# Substitutions in a minibinder against a Gluconacetobacter DUF3455 protein

The target is a DUF3455 domain-containing protein from Gluconacetobacter.

Target sequence: MLSMTGIIIAITSMAGVSATFGQEADHASGKPLLEVRAVGAQIYQCKETDSDGLKWMLREPIATLVDGGRTIGTHSRGPTWKIEDGSSVEGRVLSASTGHSTGNIPESHLAITRNNGRGRLAKATMIERINTNGGMPPSSCSVAGALLAVPYTATYIFRQ

Starting binder: LENMGLTKEEARQVGPDLVRQYVAKLQERARKAGKGPGAKPSPEEVRRLMRELGFPPAFIRDLSLYLDEVLAE

Here is the predicted structure of the unmutated complex.
Amino acid sequence: MLSMTGIIIAITSMAGVSATFGQEADHASGKPLLEVRAVGAQIYQCKETDSDGLKWMLREPIATLVDGGRTIGTHSRGPTWKIEDGSSVEGRVLSASTGHSTGNIPESHLAITRNNGRGRLAKATMIERINTNGGMPPSSCSVAGALLAVPYTATYIFRQ
Amino acid sequence: LENMGLTKEEARQVGPDLVRQYVAKLQERARKAGKGPGAKPSPEEVRRLMRELGFPPAFIRDLSLYLDEVLAE
């Protein structure tokens, strides 16, 4: 019977190494304050660009933030995240992954540029966007000013 | 919503809240135009906003399941 003993040993080694490596690669040194799922859409507008002609340019998200199956907030233009305890943050993209080849927007890290209100987001300094699904527009557009809403989901982690 | 990886129960929780966001956007547009608060938008006005924003027809159909519930609030 079986190579099962060898598989168990390999699994133990793989789990230890993989978990540590992946966590260190998250670029996150801060304590997680809140993790939510966003469900909604990325709204694009067709705009003339300097070098590539008309392209879908991101205008704004419209998304609901969900924790444990319960809506706790919204994600909107800014980009802004606002939750029910009255706290909110605005962010700016620092880095984004290049592995989004299936219609998914990139995973990314954002710096928080403004904190408002008291509550769970008051001390957040960084946001990670992970587990992205959907949200990518087609490669080009033909009618300047046209709008396109592309449905998406993602996980946002807020860190101190 | 289910084709975005949500369970049926998650969709029932999230769908109404997405519709509330679109209703709020319509009300904000009316306020910025200097109109006082009027009647709630009709289901057709909300669907028109979603088409104007460029949503796929299937997504509009899925969210339409929640329009009567939200607009009765």

Every structure and outcome here is a computed prediction, not a laboratory measurement.

1. Put simply, Q21M is predicted to leave the binder sticking about as tightly as the starting design, which remains the running best. In helix 1, the binder's Q21 lies against target I62 and T74 and hydrogen-bonds to T64 and the A63 backbone. Methionine gives up those bonds but touches all four residues, so nonpolar contact may make up the loss.

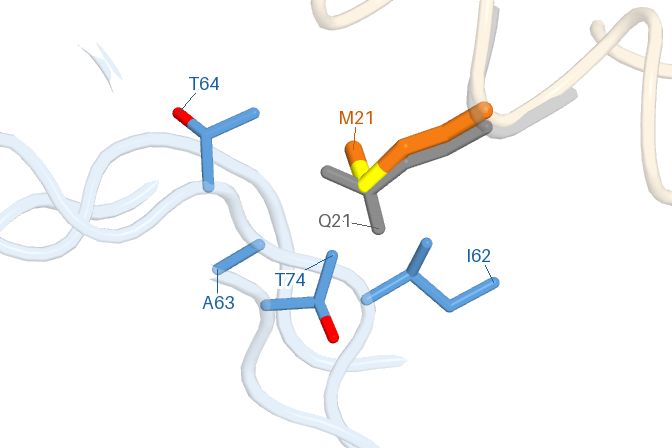
Q21M beside target I62, A63, T64 and T74, with the old side chain gray, the new one orange and target residues blue. These views use one predicted model apiece and draw its polar contacts as dashes; the discussion ignores those that don't recur across predictions.

2. The M4P variant is thought to be far less able to bind. The binder's M4, in the opening loop, rests on target P151, Y152 and T153, whereas the variant has no reliable placement. Proline probably lacks the reach to cover this patch, and it also constrains the backbone.

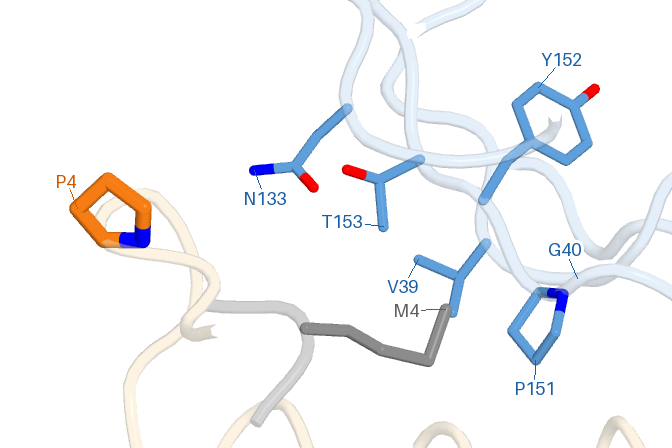
M4P overlaid on the earlier pose, near target P151, Y152 and T153.

3. The complex bearing Y22W is likely far looser than that of the running best. The binder's Y22, in helix 1, meets target I62. With tryptophan, no dependable binding arrangement emerges, suggesting too little room for a larger ring.

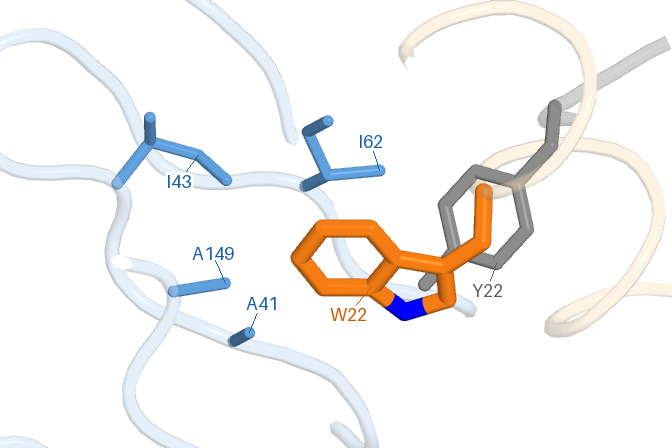
Y22W with target A41, I43, I62 and A149.

4. Q21E is predicted to make the binder stick much less tightly, and its position on the target becomes uncertain. Glutamate keeps glutamine's shape but cannot donate a hydrogen bond to the target's A63 backbone. Since methionine is tolerated without that bond, the likelier problem is a partly buried negative charge.

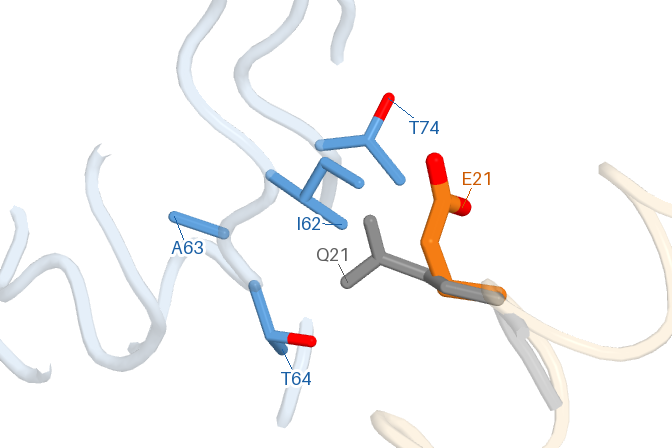
Q21E with target I62, A63, T64 and T74.

5. The L6Y variant is expected to be much less able to bind. The binder's L6, in the opening loop, makes a hydrophobic contact with target V39. Tyrosine leaves the docking unresolved, perhaps because its rigid ring fits poorly where a branched side chain sits.

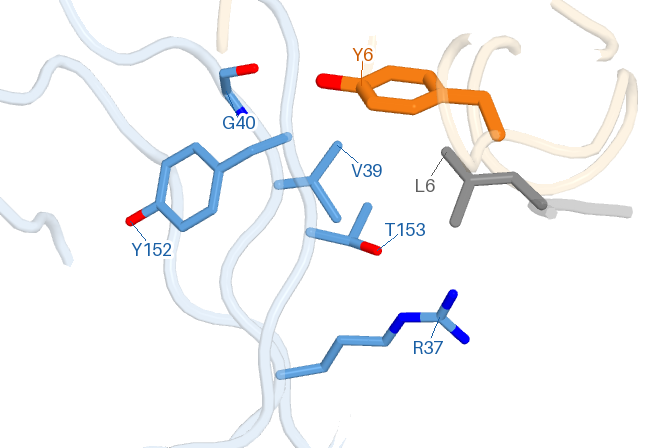
L6Y overlaid on the earlier pose, near target R37, V39 and T153.

6. With L53M, the complex is likely far looser than with the running best, and no clear binding mode appears. The binder's L53, in helix 2, forms a backbone-to-backbone hydrogen bond with target A149. Methionine could make the same bond, so this contact does not explain the result.

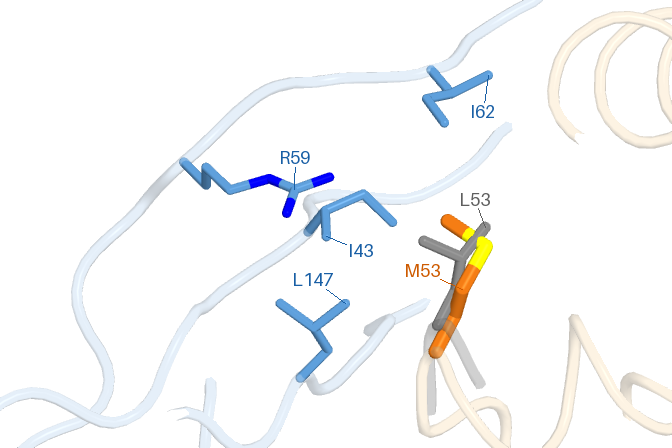
L53M with target I43, R59, I62 and L147.

7. V14R is predicted to weaken the binder's hold greatly. The binder's V14, in helix 1, nestles against target V39, but the variant cannot be placed with confidence. A long, charged arginine is plausibly a poor partner for that small hydrophobic side chain.

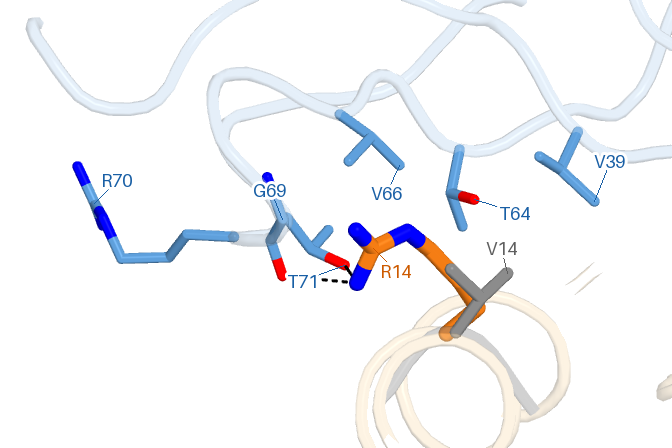
V14R with target V39, T64, V66 and T71.

8. The F59L variant is thought to bind far less well, and its orientation is uncertain. The binder's F59, in helix 3, lies against target P151. Aromatic faces pair well with proline rings, and leucine may offer too little flat surface.

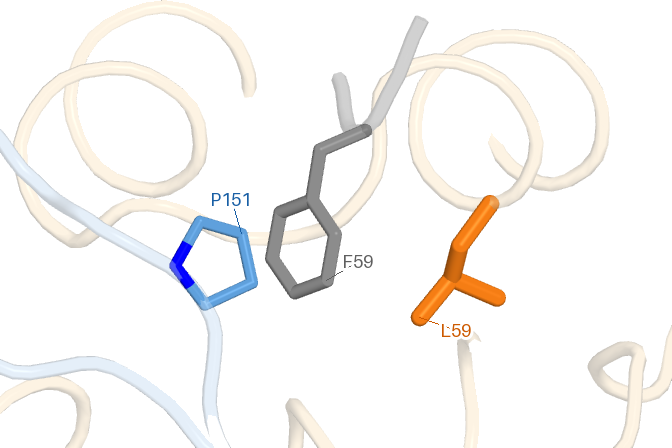
F59L overlaid on the earlier pose, beside target P151.

9. The complex bearing E9S is likely tighter, and this variant becomes the running best. Neither glutamate nor serine at this helix 1 position touches the target consistently, so contacts do not account for the gain. Removing a negative charge may act indirectly.

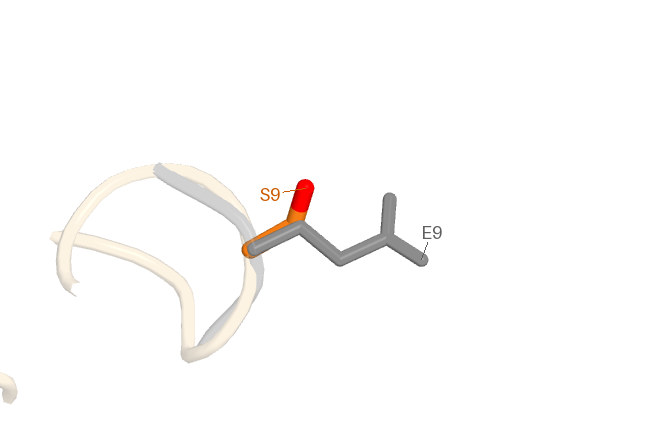
E9S, with no target residue near enough to be drawn.

10. Put simply, L6S is predicted to make the binder stick far less tightly than the running best, with no trustworthy placement. Small, polar serine presumably cannot replace leucine's contact with target V39. Together with the tyrosine result, this suggests that both size and hydrophobicity matter here.

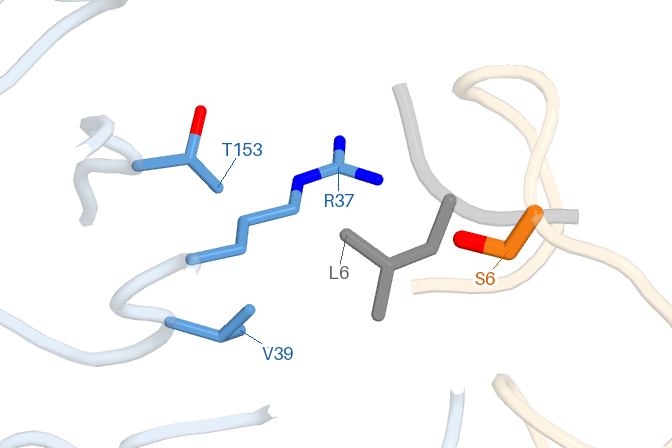
L6S overlaid on the earlier pose, near target R37, V39 and T153.

11. The Q21W variant is expected to be much less able to bind, and it finds no convincing seat. Tryptophan probably overfills the space along target I62, T64 and T74, which accepts the slender, neutral chains of glutamine and methionine.

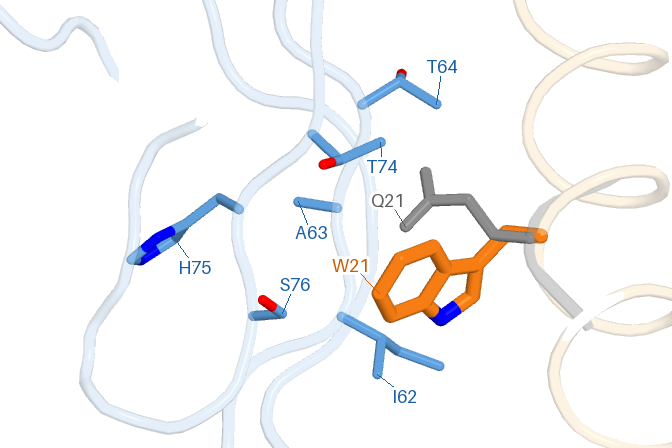
Q21W with target I62, A63, T64, T74 and H75.

12. With P43K, the complex is likely tighter, so lysine joins S9 in the running best. Neither side chain at this helix 2 position keeps contact with the target, yet the interface shifts. The binder's M4 gains a backbone hydrogen bond to target R37. The binder's Q13 now hydrogen-bonds to the backbone of target G69 and T71, while its D17 lets go of T71. These changes may underlie the gain, though their link to position 43 is unclear.

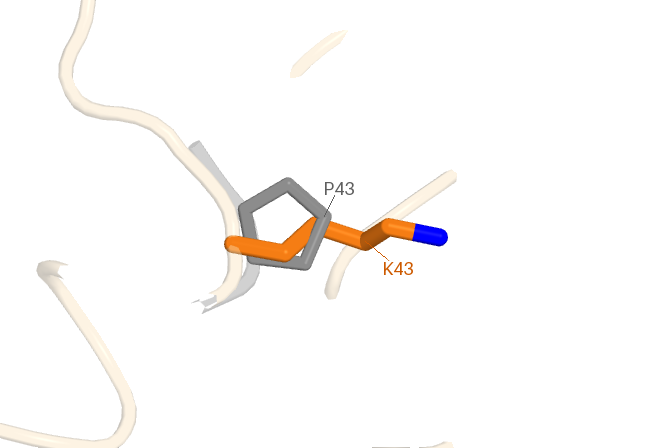
P43K, with no target residue within drawing range.

13. L6F is predicted to make the binder stick much less tightly. Phenylalanine keeps leucine's contact with target V39 and adds R37 and V66, while the binder's D17 returns to target T71. However, hydrogen bonds from binder M4, Q13 and D17 to target R37, T71 and T64, respectively, disappear. The ring seems to win its extra contacts by displacing its neighbors.

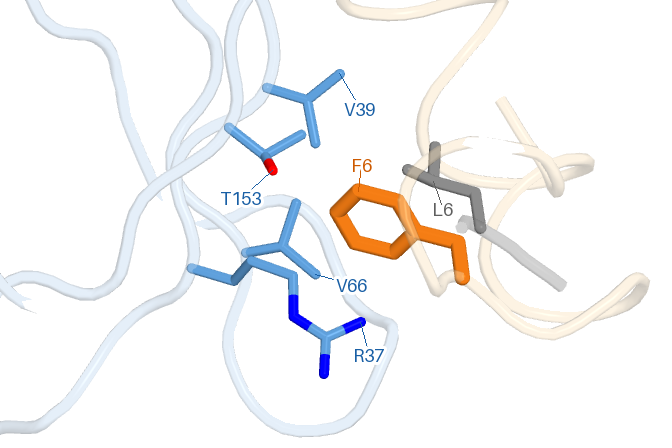
L6F with target R37, V39, V66 and T153.

14. The Y22L variant is thought to be far better able to bind, and it becomes the running best. Leucine only grazes target I62, on which tyrosine rests. The binder's L18 now reaches I62, and its F59 reaches target G40. A smaller side chain may let the helices settle closer, which would also fit the poor result with tryptophan.

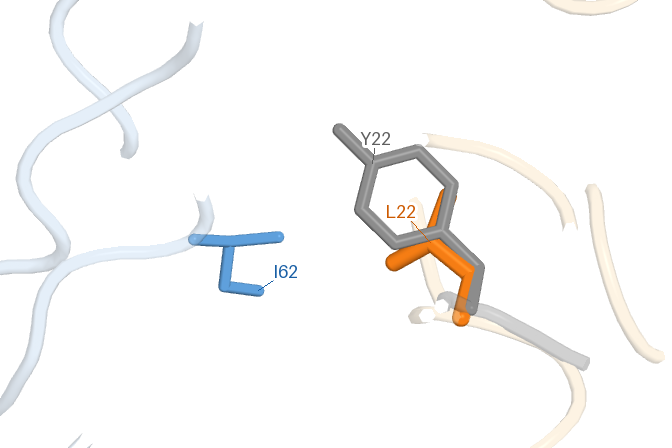
Y22L beside target I62.

15. The complex bearing F55M is likely about as tight as that of the running best, which stands. The binder's F55, in the loop after helix 2, covers target A41, I43 and A149. Methionine retains only A149, suggesting that the other two contacts are dispensable.

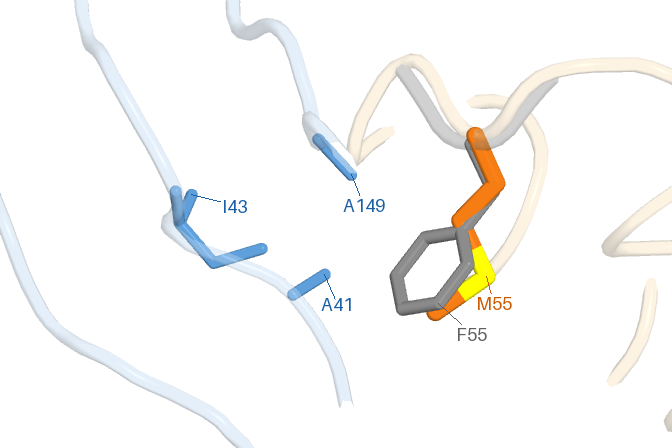
F55M with target A41, I43 and A149.

16. F55Y is predicted to leave the binder sticking about as before, and it is not carried forward. Tyrosine preserves phenylalanine's contacts with target A41, I43 and A149, and its hydroxyl brings no evident benefit.

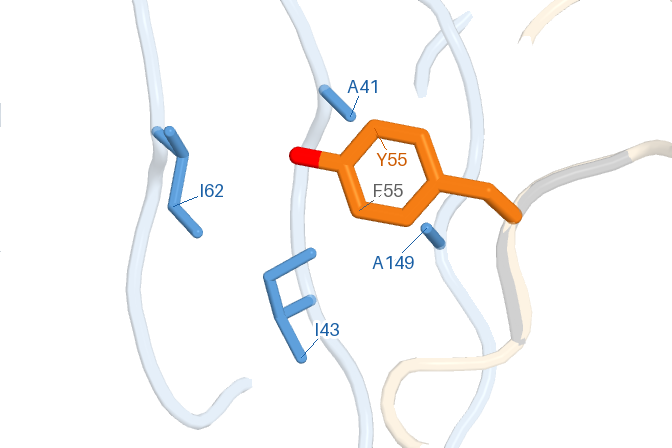
F55Y with target A41, I43, I62 and A149.

The best design overall carries E9S, P43K and Y22L. It is predicted to bind far better than the starting design, through a confidently modelled interface.

Final binder: LENMGLTKSEARQVGPDLVRQLVAKLQERARKAGKGPGAKPSKEEVRRLMRELGFPPAFIRDLSLYLDEVLAE

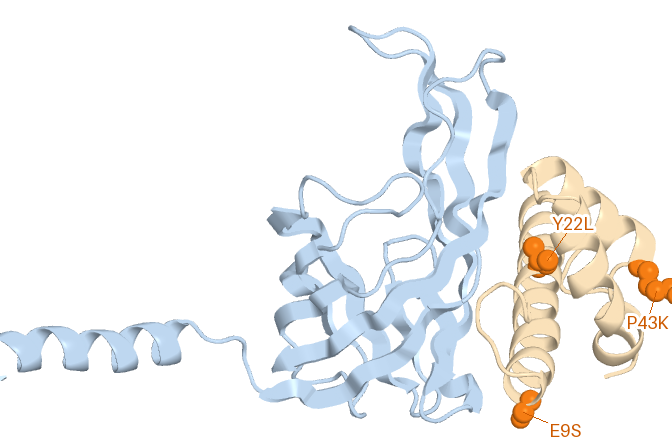
The final complex, with the target pale blue, the binder pale orange and the side chains that differ from the start as orange spheres.

The predictions favor closely fitted hydrophobic side chains against the target's strands. Binder M4, L6 and V14 surround target V39, L18 meets I62, and aromatic F59 covers P151. Binder position 21 suits a slender, neutral side chain, position 22 prefers leucine to large rings, and position 55 accepts phenylalanine, tyrosine or methionine. Away from the target, S9 and K43 are favored for reasons that remain uncertain.

Polar contacts complete the modelled interface, though not all are tested individually. Binder Q13 hydrogen-bonds to target G69 and T71, D17 bonds to target T64, and K25 forms a salt bridge with target E60. The binder's backbone bonds to target R37 through M4 and G5, and to target A149 through L53 and G54.

In the binder, the predictions argue against proline at 4, aromatics or serine at 6, arginine at 14, glutamate at 21, tryptophan at 21 or 22, methionine at 53 and leucine at 59. On this surface, a side chain's fit with its neighbors appears to matter more than how much of the target it touches.